The target was a DUF3782 domain-containing protein from Magnetococcales bacterium.

Target sequence: MEIDLLVVNTEVVVLVEVKSRLTEDDVREHLTRLAEFKDFFREYADKRIMGAVAGIVIGESVERFAVNEGLFVMVQSGESMQFANDPEFQPRVW

Starting nanobody (both chains numbered sequentially): QVQLQESGGGLVQPGGSLRLSCAASGTTIEYNGLGWYRQAPGKERELVASIFSNGGTTYAESVEGRFTISRDNVKNTLYLQMNSLKPEDTAMYYCRDTYDFSWGQGTQVTVSS

All structures and binding effects here were model predictions, and experiments might show something different.

We began with T98I/Y99H in CDR3, and computed binding went down. The binder's Thr98 had only grazed the target, but its Tyr99 had rested against the target's Glu63, Arg64 and Val67. Histidine's smaller ring may have covered that helix less well, though no reliable pose emerged.

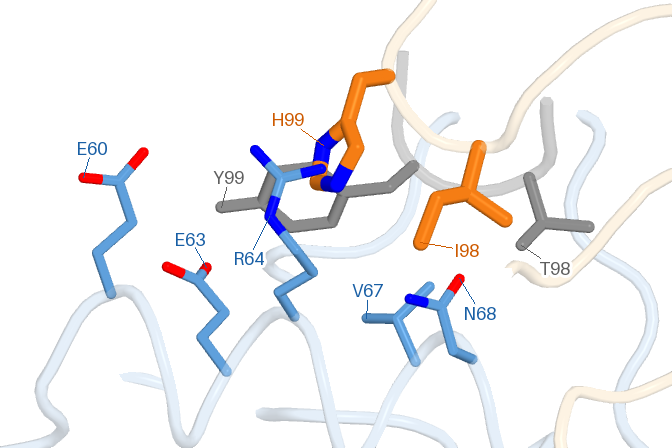
T98I/Y99H, overlaid on the earlier pose near target Glu63, Arg64 and Val67, with old side chains gray, new ones orange and target residues blue. Only one of the repeated predictions is pictured each time, with dashes for its possible hydrogen bonds; the description keeps to bonds found in a majority of the models.

With T58A/D100Y, the modelled interface deteriorated. Alanine removed the side chain's ability to hydrogen-bond at CDR2 position 58, where threonine had bonded to the target's Pro91 backbone. The binder's Asp100 had hardly reached target Arg64. The new pose was uncertain.

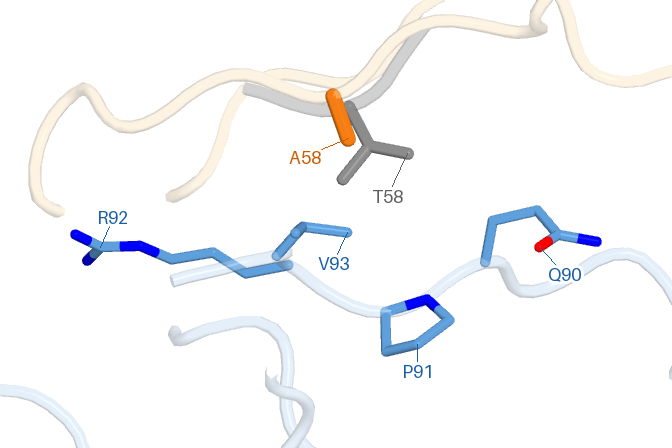
T58A, overlaid on the earlier pose beside target Pro91 and Arg92.

The CDR2 candidate G56S/T57V came out behind in the prediction. The original residues had merely brushed the target's Arg92 and Val93, respectively, and without a dependable pose the contacts offered no explanation.

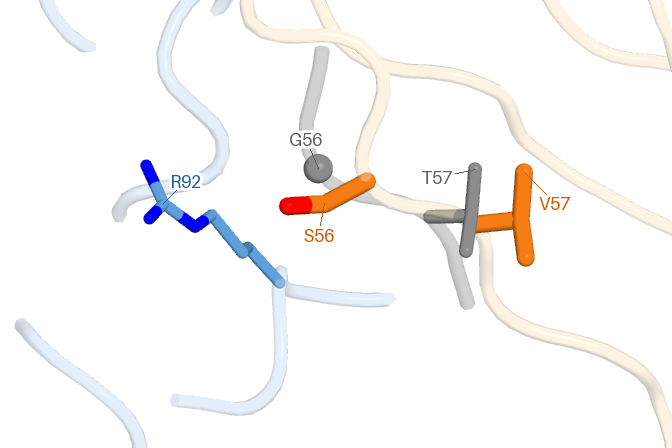
G56S/T57V beside target Arg92.

Next came Y31W/F52L, and predicted affinity decreased. The binder's Tyr31, in CDR1, had been peripheral, whereas its Phe52 had lain across the target's Asn68–Gly70, Phe89, Pro91 and Arg92. Leucine perhaps could not replace that broad aromatic face, but the candidate's placement was unresolved.

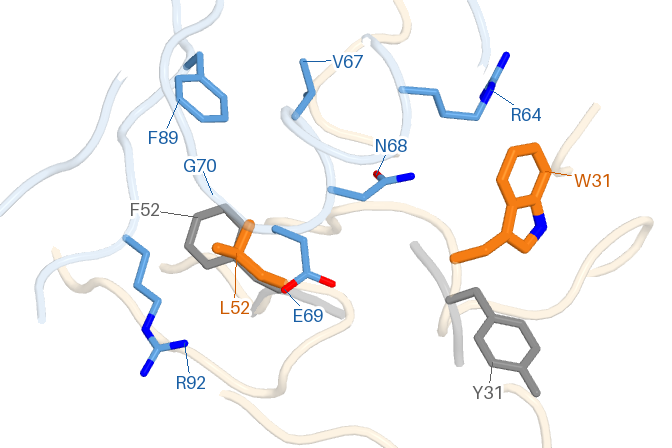
Y31W/F52L, overlaid on the earlier pose near target Asn68, Glu69, Phe89 and Arg92.

For Y31F/N54V, computed binding went down. The binder's Asn54 had hydrogen-bonded to the target's Glu69 and Arg92, which valine's side chain could not do, while position 31 lost a hydroxyl. No trustworthy pose showed which mattered.

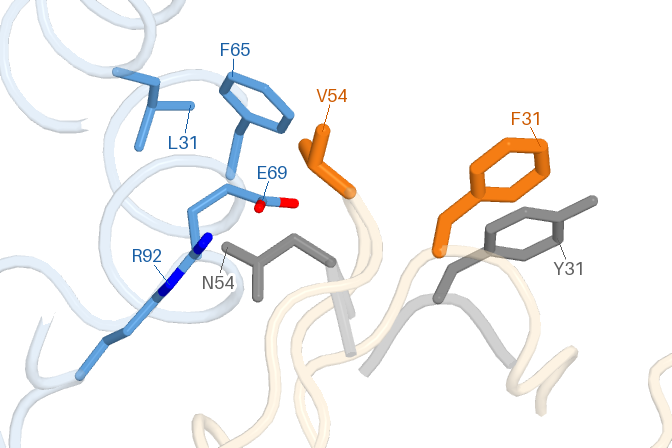
Y31F/N54V near target Glu69 and Arg92.

T58N/D100R improved the modelled interface and became the incumbent. The binder's Asn58 kept the bond to the target's Pro91 backbone, and its Arg100 stayed at the fringe of target Arg64. Despite the charge reversal, these contacts looked unchanged and left the gain unexplained.

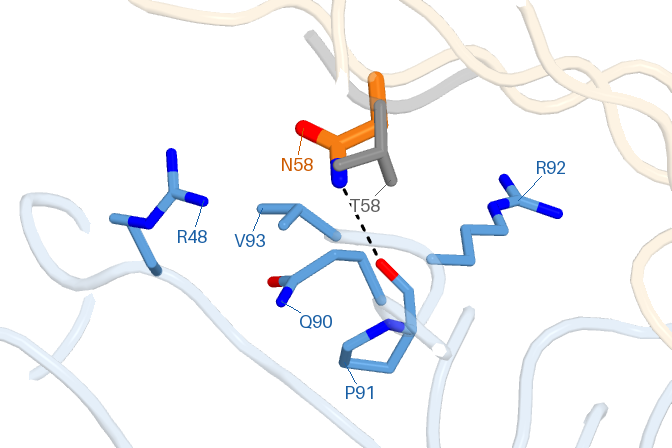
T58N beside target Pro91, Arg92 and Val93.

Against that incumbent, Y31D/Y99H came out behind in the prediction. The binder's Tyr31 had by now formed a backbone hydrogen bond to target Asn68. The candidate could not be placed reliably, but this second setback involving His99 suggested that the target helix preferred tyrosine.

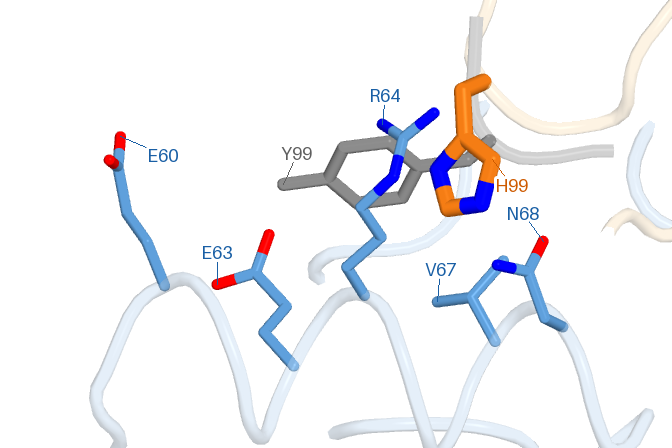
Y99H near target Glu63, Arg64 and Val67.

Predicted affinity decreased with S53I/N54Y. The binder's Ser53 and Asn54 had hydrogen-bonded to the target's Asn68, Glu69 and Arg92. Their bulkier replacements gave up those bonds and leaned on target Phe65 and Glu69, with Tyr54 bonding to target Arg28. The binder's Asn58 also shifted from target Pro91 to Val93. The added packing apparently did not repay the lost bonds.

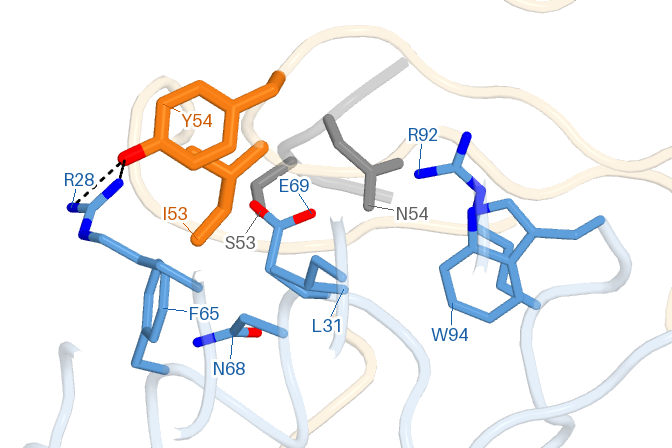
S53I/N54Y near target Arg28, Phe65, Asn68 and Glu69.

With S53G/T98Y, computed binding went up sharply, giving us a new incumbent. The binder's Gly53 shed serine's side-chain bonds but kept the backbone pairing with target Asn68, and its Tyr98 met target Phe89, as threonine had. Target Glu88 traded a salt bridge with binder Arg96 for one with framework Arg45, and its backbone bonded to framework Tyr37. The binder may have settled into a better fit, though neither mutation could be credited alone.

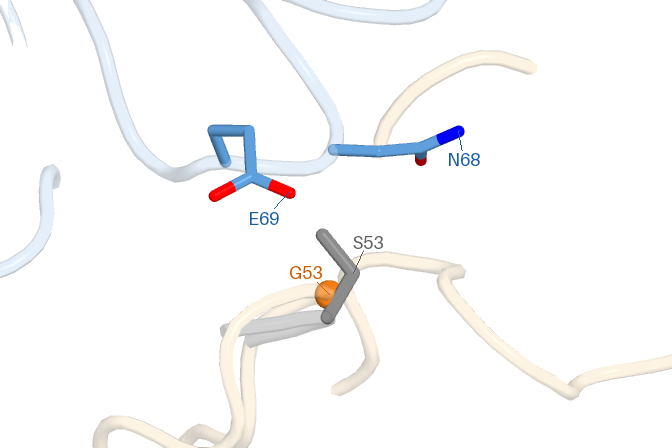
S53G beside target Asn68 and Glu69.

The modelled interface deteriorated with G53S/N54S. The binder's Ser53 recovered its bonds to target Asn68 and Glu69. However, the shorter Ser54, while still bonding to target Glu69 and Arg92, lost asparagine's packing and its bond to the Glu69 backbone. Binder Phe52 also left target Pro91.

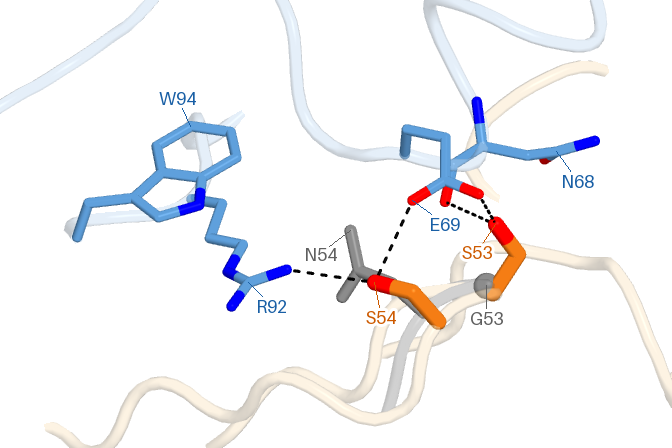
G53S/N54S near target Asn68, Glu69 and Arg92.

Y31N/G53S came out behind in the prediction. The binder's Asn31 gained a backbone bond to target Asn68, and its Ser53 again added bonds to Asn68 and Glu69. So extra hydrogen bonds were no guarantee of progress; perhaps glycine's small size or flexibility suited this turn better.

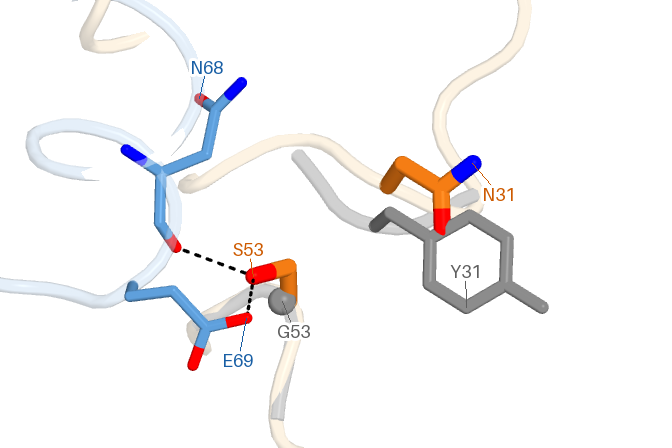
Y31N/G53S beside target Asn68 and Glu69.

When we tried G33P/Y98F, predicted affinity decreased steeply. In CDR1, proline replaced Gly33's backbone bond to target Asn68 with packing against Val67, Asn68 and Phe89. The binder's Phe98 spread onto target Asp86 and Glu88, while its Tyr99 lost hold of target Glu60 and Glu63. A side chain at position 33 may have crowded the interface.

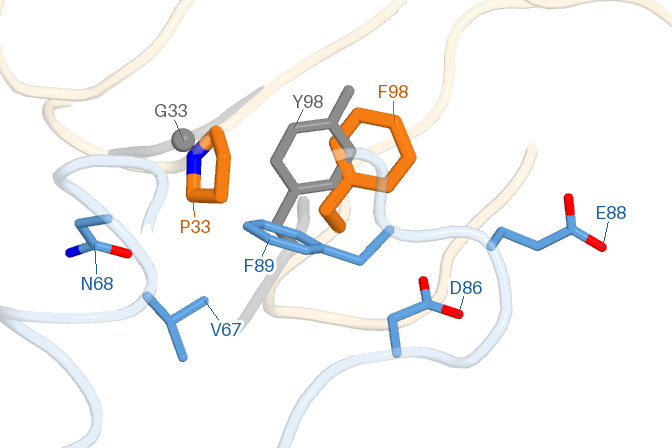
G33P/Y98F near target Asn68, Asp86, Glu88 and Phe89.

G56S/F101I came out far ahead in the prediction and took over as incumbent. The binder's Ser56 now lay against target Arg92 and hydrogen-bonded to it, while in CDR3 Ile101 kept phenylalanine's contact with target Asp86 but released Asn85. Binder Asn54 lost bonds to the target's Glu69 and Arg92 side chains, and binder Asn58 its bond to Pro91. Serine's hydroxyl plausibly suited the arginine, but G56S had earlier fared worse alongside T57V, so context or Ile101 could have mattered.

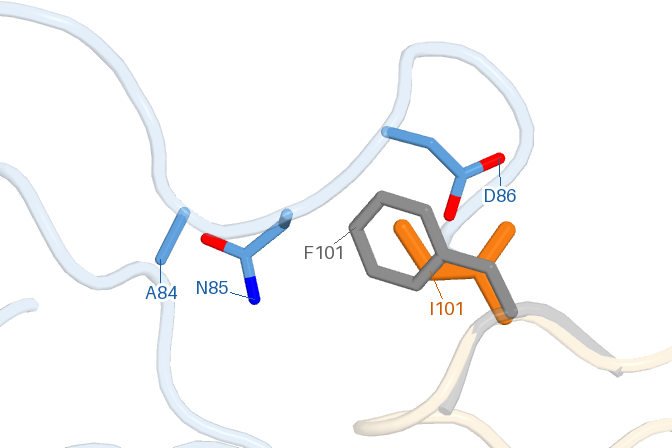
F101I beside target Asn85 and Asp86.

Computed binding went down heavily with Y99N/I101L. The binder's Leu101 still touched target Asp86. Its Asn99 stayed on target Arg64 and Val67 and added a bond to Asn68, but no longer reached Glu63. As with histidine, a smaller side chain seemed a poor substitute for tyrosine along this helix.

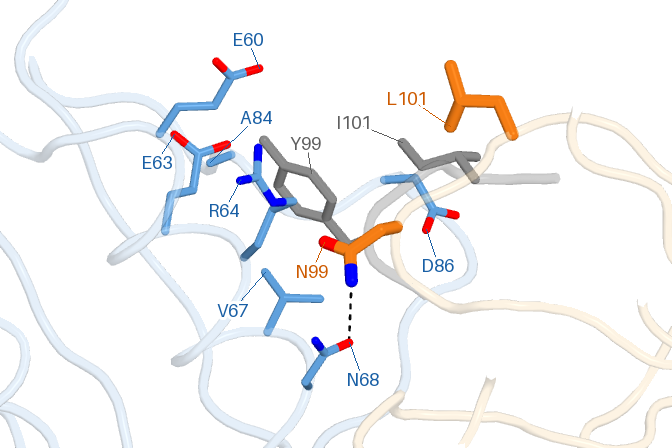
Y99N/I101L near target Glu63, Arg64, Asn68 and Asp86.

With G33L/Y98W, the modelled interface deteriorated badly. The binder's Leu33 kept the backbone bond to target Asn68 and pressed against Asn68 and Phe89, while its Trp98 extended to target Asp86 and Glu88. Elsewhere, binder Tyr37 lost its bond to Glu88, and binder Asn58 its packing against target Arg92 and Val93. Added bulk may have displaced the nanobody.

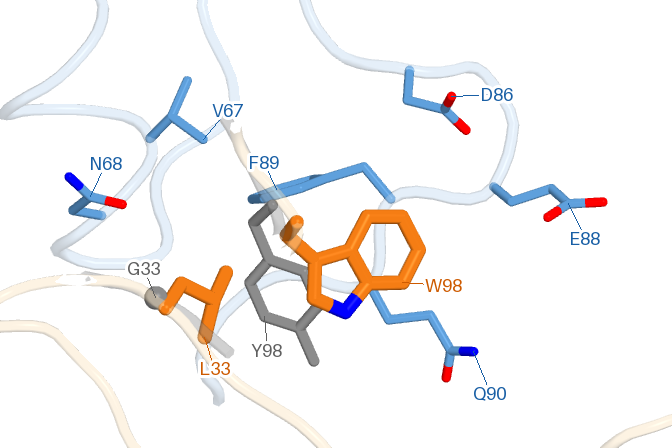
G33L/Y98W near target Asn68, Asp86, Glu88 and Phe89.

The CDR1 candidate N32L/G33L came out far behind in the prediction. The binder's Asn32 had only skimmed target Asn68, where Gly33 made its backbone bond. No credible pose emerged, but Leu33 had now accompanied a large loss with Tyr98 left intact.

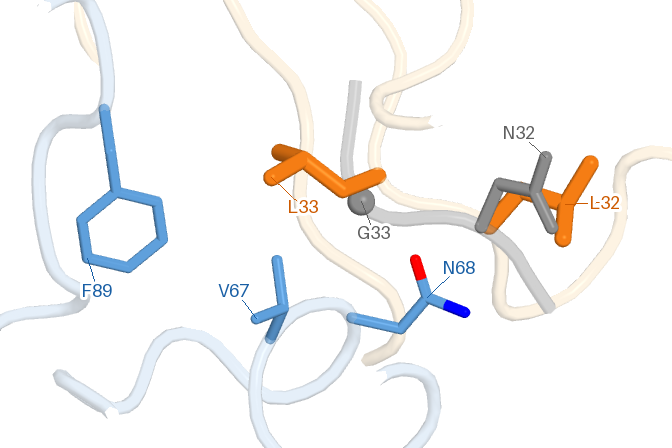
N32L/G33L near target Val67, Asn68 and Phe89.

For G33S/N58W, predicted affinity decreased greatly. The binder's Asn58 had nestled against target Arg92 and Val93, bonding to the latter's backbone. Tryptophan may have been too large there, or even serine too large at position 33; the uncertain pose could not separate these possibilities.

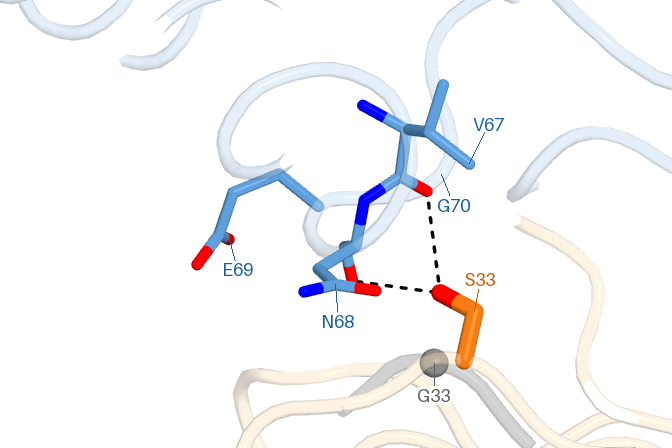
G33S near target Val67, Asn68 and Glu69.

N58R/Y99Q sent computed binding down a long way, with no convincing pose. Arginine at binder position 58 could have repelled target Arg92, while glutamine removed the ring that had covered the target's Glu63, Arg64 and Val67.

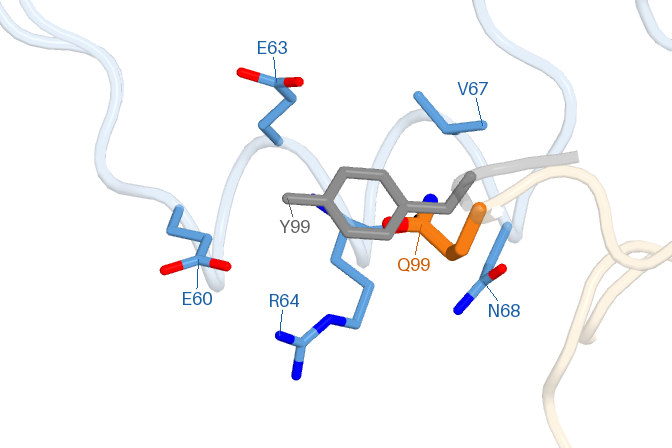
Y99Q near target Glu63, Arg64 and Val67.

The best design therefore carried S53G/G56S/T58N/T98Y/D100R/F101I. It came out far ahead of the start in the prediction, with a confidently modelled interface.

Final sequence: QVQLQESGGGLVQPGGSLRLSCAASGTTIEYNGLGWYRQAPGKERELVASIFGNGSTNYAESVEGRFTISRDNVKNTLYLQMNSLKPEDTAMYYCRDYYRISWGQGTQVTVSS

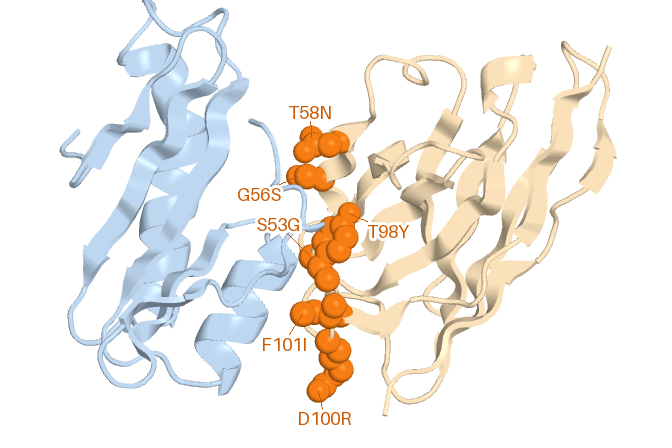
The final complex, with the target pale blue, the binder pale orange and side chains differing from the start as orange spheres.

So what did this target want? Mutations always came in pairs, so these preferences remained inferences. Along the target helix, the predictions favored binder Gly33 and Gly53 making backbone bonds to Asn68, and Tyr99 covering Glu63, Arg64 and Val67. Around the target's Glu69, Arg92 and Val93, they favored the binder's aromatic Phe52 and compact, polar Asn54, Ser56 and Asn58.

On the target's Asp86–Gln90 loop, the favored design paired binder Arg96 with Asp86 and binder Arg45 with Glu88. The binder's Tyr37 added a hydrogen bond, and its Leu47, Tyr98, Ile101 and Trp103 supplied packing.

The predictions argued against any added side chain at binder position 33, bulk at 53, 54 or 58, and replacing the aromatic residues at 52, 98 or 99. Extra contacts often failed to help, particularly when established ones were lost elsewhere.